The target is CbiX, a cobalamin (vitamin B12) biosynthesis protein from a Deltaproteobacteria bacterium. The site is a helix with both charged and hydrophobic side chains, along with the loop and strand that follow it. The binder is a nanobody, numbered sequentially along its chain rather than by an antibody scheme.

Target sequence: MTPATTSSPEDSPARSRRGLVILDHGARDDAANSQLAALADAIARQRPGWLVRHAHMELAEPDLDQAIDSLVRSGVSEIFVHLHFLGSGFHVRESIPELVDTARIRHPGIEIETSDPLGDDPLLADIVLARLDARTGRGENT

Starting nanobody: EVQLVESGGGVVQPGGSLRLSCVASRITVSKKLMAWYRQTPGNQRDWLATIDRKGKTYYADSVKGRFTVSRDNAKNTVYLQMNSLRPEDTALYYCRDMTTNYWGQGTLVTVSS

On the target, the helix offers P97, E98, D101, R104 and I105, the loop P108 and I110, and the strand E111 and I112. The nanobody's CDR1 and CDR2 start out facing the helix, its framework residues Y37 and W47 meet the target's P108, and CDR3 runs from the helix to the strand.

Every structure and outcome here is computed, and none has been checked by experiment. Each mutant is compared with the parent, meaning the best design so far.

## Mutant 1: T99I/Y102F

In this model, T99I/Y102F appears to leave the nanobody better at binding the target. In CDR3, T99 made a backbone hydrogen bond to the target's R104, whereas I99 packs against that residue, plausibly because isoleucine suits arginine's hydrocarbon stem. Binder position 102 has no steady contact before or after.

The pose also shifts: the nanobody's K54 loses its salt bridge to the target's E98, and its R53 moves close to the target's like-charged R104. Neither edit can be credited alone, and both carry forward as the new parent.

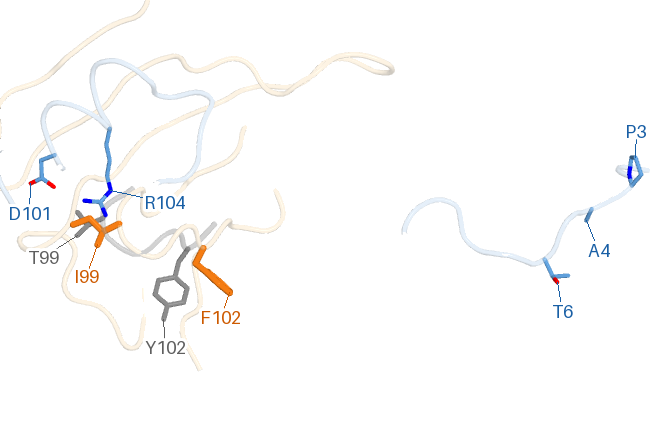
T99I/Y102F near the target's D101 and R104, with old side chains in gray, new ones in orange and target residues in blue. Here and below, any dashes link polar atoms that lie close in one sampled model; the text follows the consensus of the predictions, so the two can differ.

## Mutant 2: M98D

Swapping in M98D is predicted to make a much weaker binder. The parent's M98, in CDR3, packs against the target's R104 and P108 and hydrogen-bonds to R104 through its backbone. With aspartate, the model cannot place the nanobody reliably. A short, charged side chain probably cannot replace that nonpolar packing, even beside an arginine.

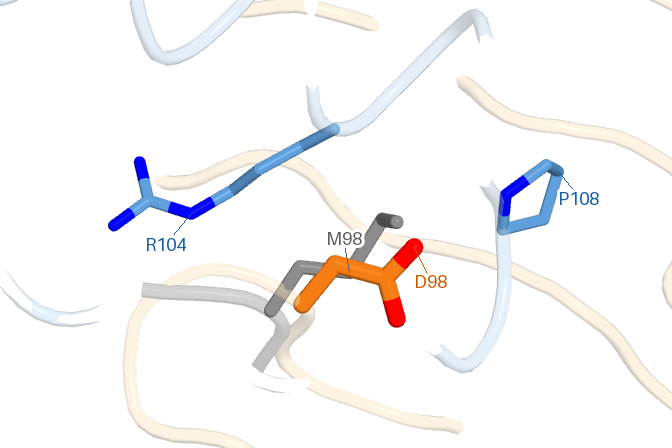
M98D with the target's R104 and P108.

## Mutant 3: R96T

For predicted binding, R96T is highly detrimental. The parent's R96 extends from CDR3 to hydrogen-bond with the target's backbone at P108 and I110, while the mutant has no convincing pose. Threonine is uncharged and likely too short to span that gap.

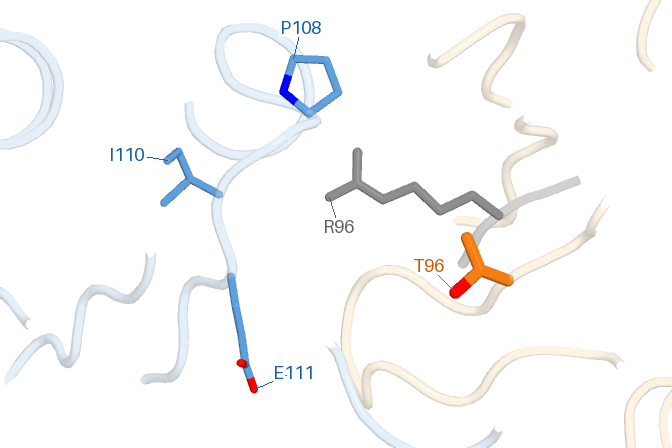
R96T with the target's P108, I110 and E111.

## Mutant 4: L33H/N101G

L33H/N101G appears to leave the modelled nanobody far worse at binding. In the parent, CDR1's L33 rests on the target's D101, R104 and I105, and CDR3's N101 lies against the target's E111. The mutant finds no dependable position. Histidine adds polarity at the helix and glycine removes a side chain at the strand, so either could be responsible.

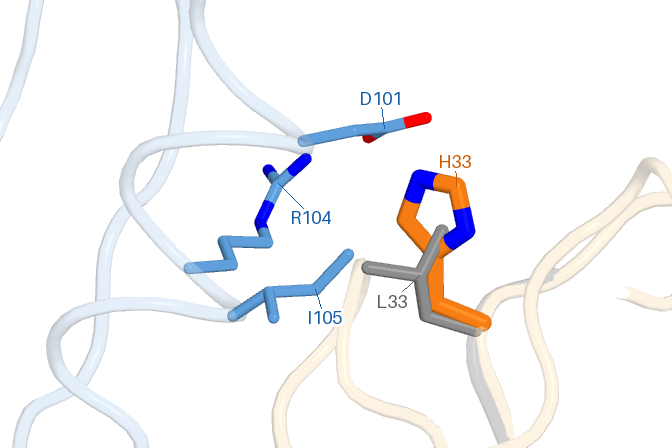
L33H, with the mutant laid onto the parent's pose, beside the target's D101, R104 and I105.

## Mutant 5: M98E

With M98E, we should expect a much weaker binder. Glutamate is closer to methionine in length than aspartate is, yet again no trustworthy pose emerges. The shared result suggests that the spot between the target's R104 and P108 prefers a nonpolar side chain to an acid.

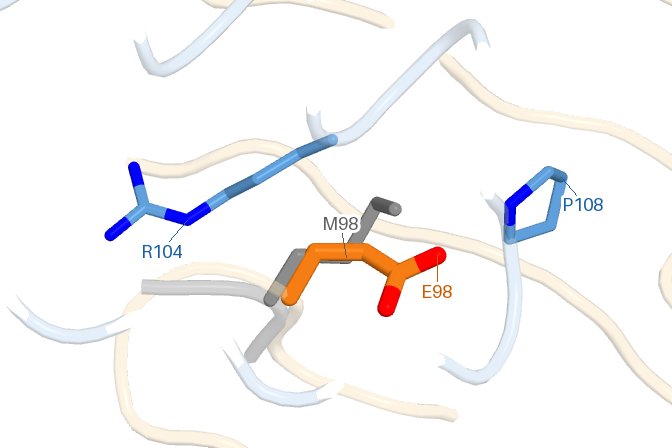
M98E with the target's R104 and P108.

## Mutant 6: K54W

K54W is detrimental to computed binding. The parent's K54, in CDR2, only grazes the target's E98. Tryptophan packs against it, the pose shifts, and the nanobody's I99 gains a backbone hydrogen bond to the target's R104. These look like gains, so the contacts do not explain the decline, and K54 stays.

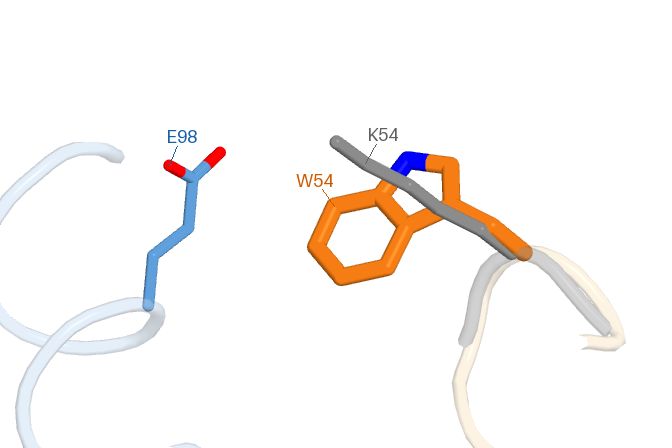
K54W, with the parent laid onto the new pose, beside the target's E98.

## Mutant 7: Y58M/R96S

In this model, Y58M/R96S leaves the nanobody far worse at binding. The parent's Y58, in CDR2, packs on the target's I105, and its R96 reaches the backbone of the target's loop. The mutant cannot be docked with any certainty. Serine may share threonine's lack of reach at position 96, so we learn little about methionine at 58.

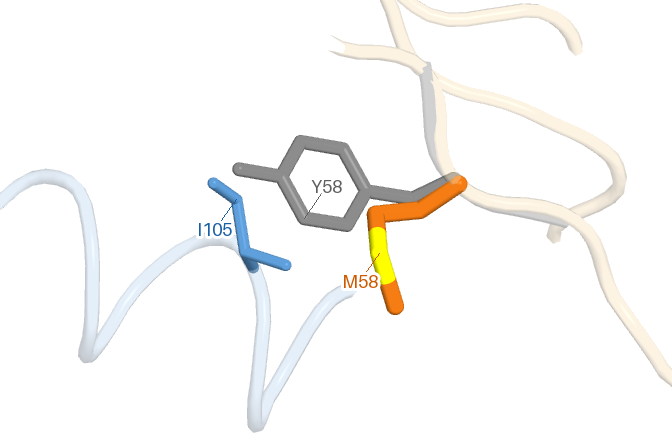
Y58M, with the mutant laid onto the parent's pose, beside the target's I105.

## Mutant 8: M98E/I99M

Swapping in M98E/I99M is expected to weaken binding sharply. Both parent residues pack on the target's R104, and the mutant has no reliable arrangement. M98E did the same alone, so a flexible methionine next door evidently does not rescue it.

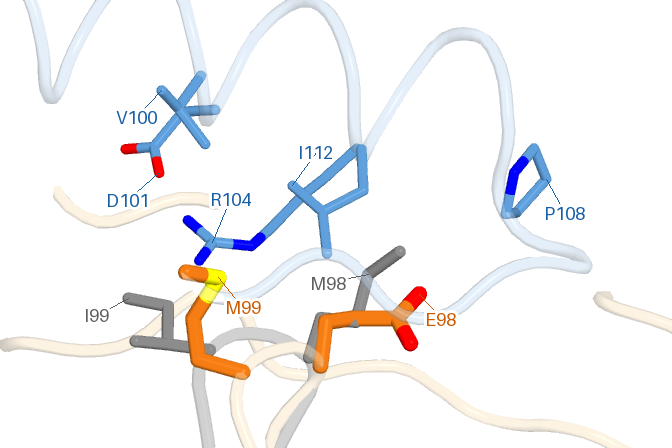
M98E/I99M, with the mutant laid onto the parent's pose, near the target's D101, R104 and P108.

## Mutant 9: R96K

For predicted binding, R96K is beneficial. Arginine hydrogen-bonded to the target's backbone at P108 and I110; lysine instead forms a salt bridge with the target's E111. The nanobody's framework residue W103 also gains a hydrogen bond to E111.

Unlike threonine and serine, lysine keeps a long, positive side chain, and pairing that charge with an acid seems to outweigh the lost backbone bonds. R96K joins T99I/Y102F in the parent.

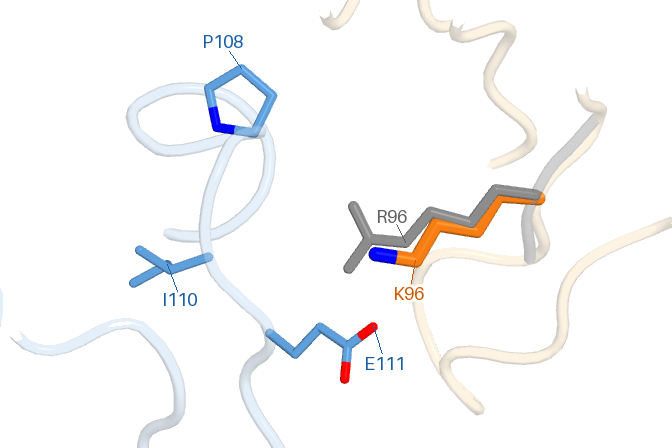
R96K with the target's P108, I110 and E111.

## Mutant 10: Y58H/N101Y

Y58H/N101Y appears to leave the modelled nanobody much worse at binding. In the current parent, N101 packs on the target's E111 and hydrogen-bonds to the backbone of its I112, while Y58 covers the target's I105. The mutant's placement is uncertain. Tyrosine may crowd the strand, or histidine may be too polar for I105; the pair cannot tell us which.

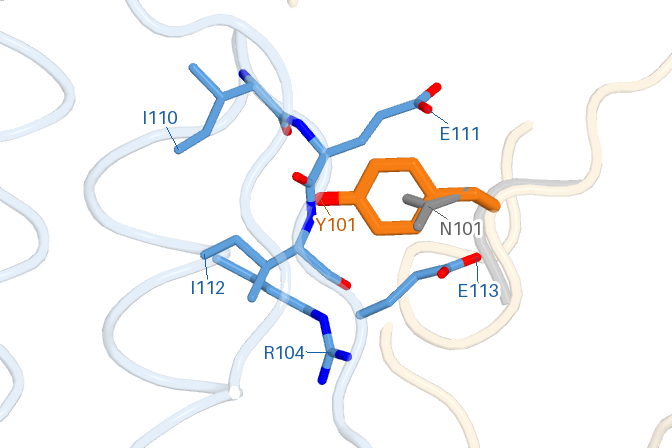
N101Y, with the mutant laid onto the parent's pose, near the target's E111, I112 and E113.

## Mutant 11: R53S

Swapping in R53S is predicted to give a far weaker binder. The parent's R53, in CDR2, forms a salt bridge with the target's D101 while sitting near the target's positive R104. Serine makes no lasting contact at all. The salt bridge is apparently worth more than any relief from repulsion.

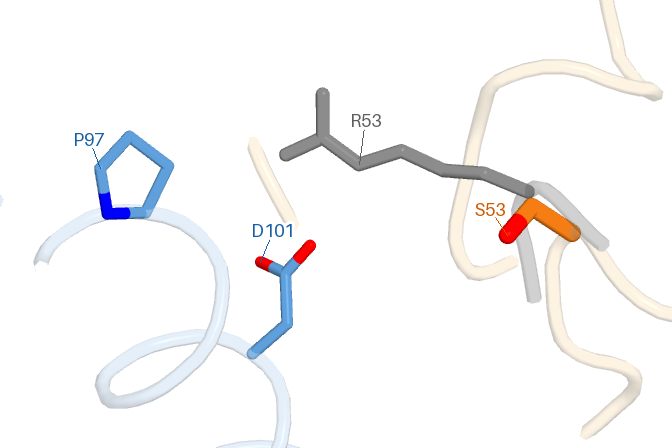
R53S with the target's P97 and D101.

## Mutant 12: N101G

N101G is strongly detrimental to computed binding. Glycine hardly reaches the target's E111, and asparagine's hydrogen bond to the target's I112 backbone is gone. The nanobody's W103 also loses its bond to E111, and new packing of its Y37 on the target's P108 does not compensate. Asparagine seems to help hold this whole part of the nanobody against the strand.

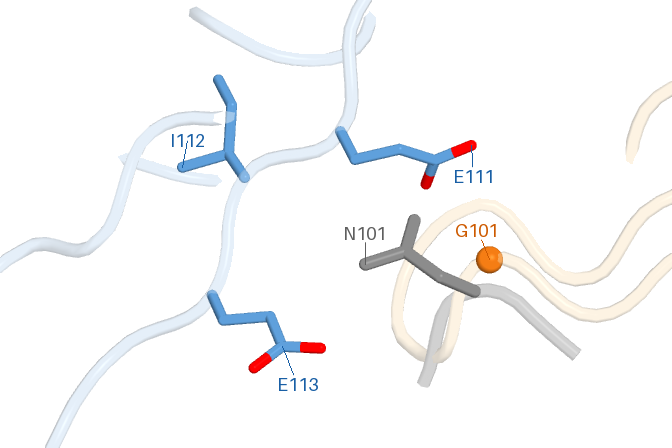
N101G with the target's E111, I112 and E113.

## Mutant 13: L33N/N101K

In this model, L33N/N101K leaves the nanobody far worse at binding, with no credible pose. The edits replace leucine's nonpolar contact with the helix and asparagine's fit against the strand. Lysine might look a natural partner for the target's E111, but the nanobody's K96 already fills that role. Either edit could account for the loss.

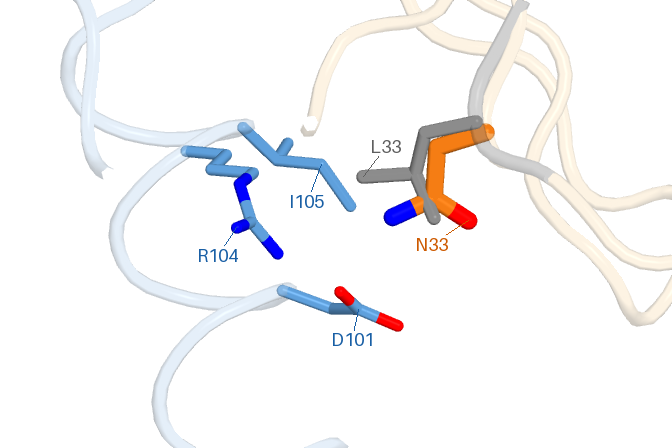
L33N, with the mutant laid onto the parent's pose, beside the target's D101, R104 and I105.

## Mutant 14: R53N/Y58D

With R53N/Y58D, expect a much weaker binder. The model cannot settle on a complex. Asparagine lacks the charge that paired R53 with the target's D101, and aspartate puts an acid where Y58 met the target's hydrophobic I105. Both are plausible costs.

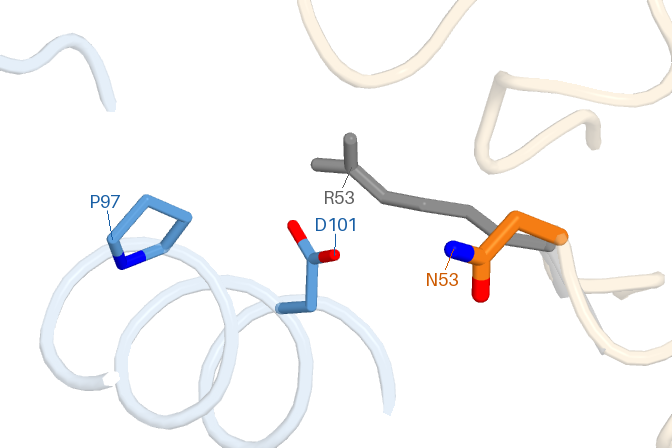
R53N, with the mutant laid onto the parent's pose, beside the target's P97 and D101.

## Mutant 15: R53T/Y58F

For predicted binding, R53T/Y58F is detrimental. Threonine gives up the salt bridge to the target's D101 and finds no stable contact, while phenylalanine packs on the target's I105 as tyrosine did. The lost bridge is the likelier cause. The decline is smaller than with R53S, though we cannot say whether threonine or phenylalanine softens it.

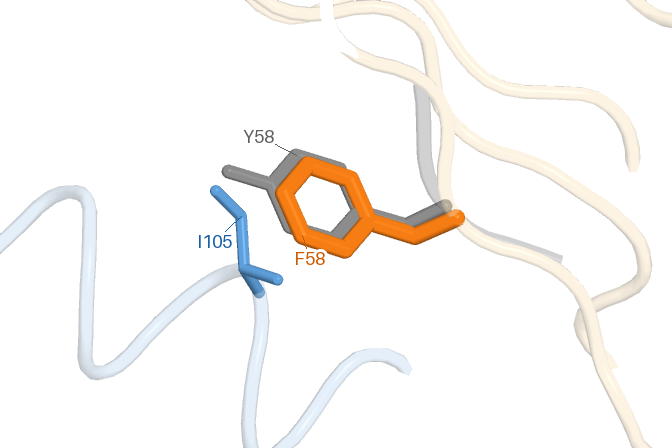
Y58F with the target's I105.

## Mutant 16: L33R

L33R appears to leave the modelled nanobody far worse at binding. Leucine's packing on the target's D101, R104 and I105 gives way to an unresolved pose. Arginine could in principle pair with D101, but it also brings bulk and positive charge toward R104. Together with the histidine and asparagine mutants, this points to a preference for a compact hydrophobic residue.

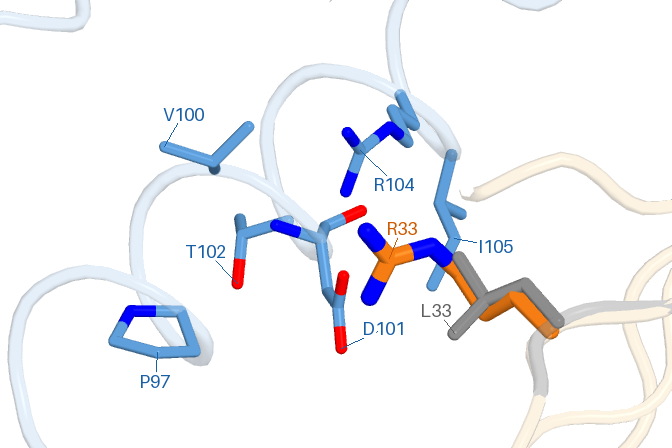
L33R, with the mutant laid onto the parent's pose, near the target's D101, R104 and I105.

## Mutant 17: K96P

Swapping in K96P is predicted to weaken the binder greatly. Proline cannot make lysine's salt bridge to the target's E111, and no well-supported pose remains. Like threonine and serine, it lacks length and charge, and its ring may also distort the base of CDR3.

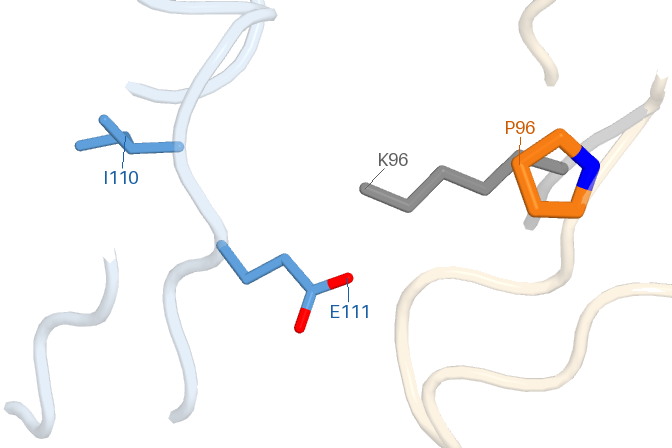
K96P, with the mutant laid onto the parent's pose, beside the target's I110 and E111.

## Mutant 18: R53P/I99L

R53P/I99L is highly detrimental to computed binding. In the parent, R53 pairs with the target's D101 and I99 packs on the target's R104; the mutant cannot be positioned reliably. Losing the arginine is the likelier problem, given R53S, but leucine's own effect is unknown.

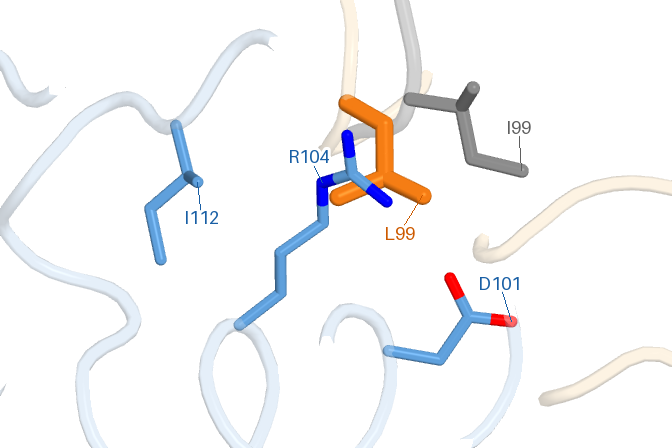
I99L, with the mutant laid onto the parent's pose, near the target's D101, R104 and I112.

## What this target wants

The best design overall is mutant 9, carrying R96K/T99I/Y102F. It is predicted to bind far better than the starting nanobody, with moderate confidence in the modelled interface.

Final sequence: EVQLVESGGGVVQPGGSLRLSCVASRITVSKKLMAWYRQTPGNQRDWLATIDRKGKTYYADSVKGRFTVSRDNAKNTVYLQMNSLRPEDTALYYCKDMITNFWGQGTLVTVSS

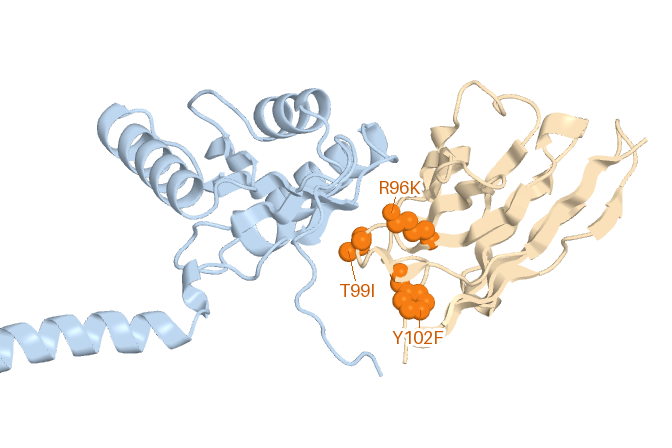
The final complex, with the target in pale blue, the nanobody in pale orange and side chains that differ from the start as orange spheres.

The predictions favor a nonpolar center with a salt bridge on either side. At the center, the nanobody's L33 and M98 cover the target's D101, R104, I105 and P108. The nanobody's I99 adds packing on R104, though its benefit was never separated from Y102F. An aromatic ring at binder position 58 keeps contact with the target's I105, but that position was never edited alone.

On the helix side, the model favors arginine at binder position 53 to pair with the target's D101. On the strand side, it favors lysine at 96 to pair with the target's E111, supported by the nanobody's W103 and by its N101, which bonds to the target's I112 backbone.

The predictions argue against acids at binder position 98, polar or charged residues at 33, short uncharged residues at 53 or 96, glycine at 101 and tryptophan at 54. A nearby opposite charge on the target does not seem reason enough to give up good nonpolar packing.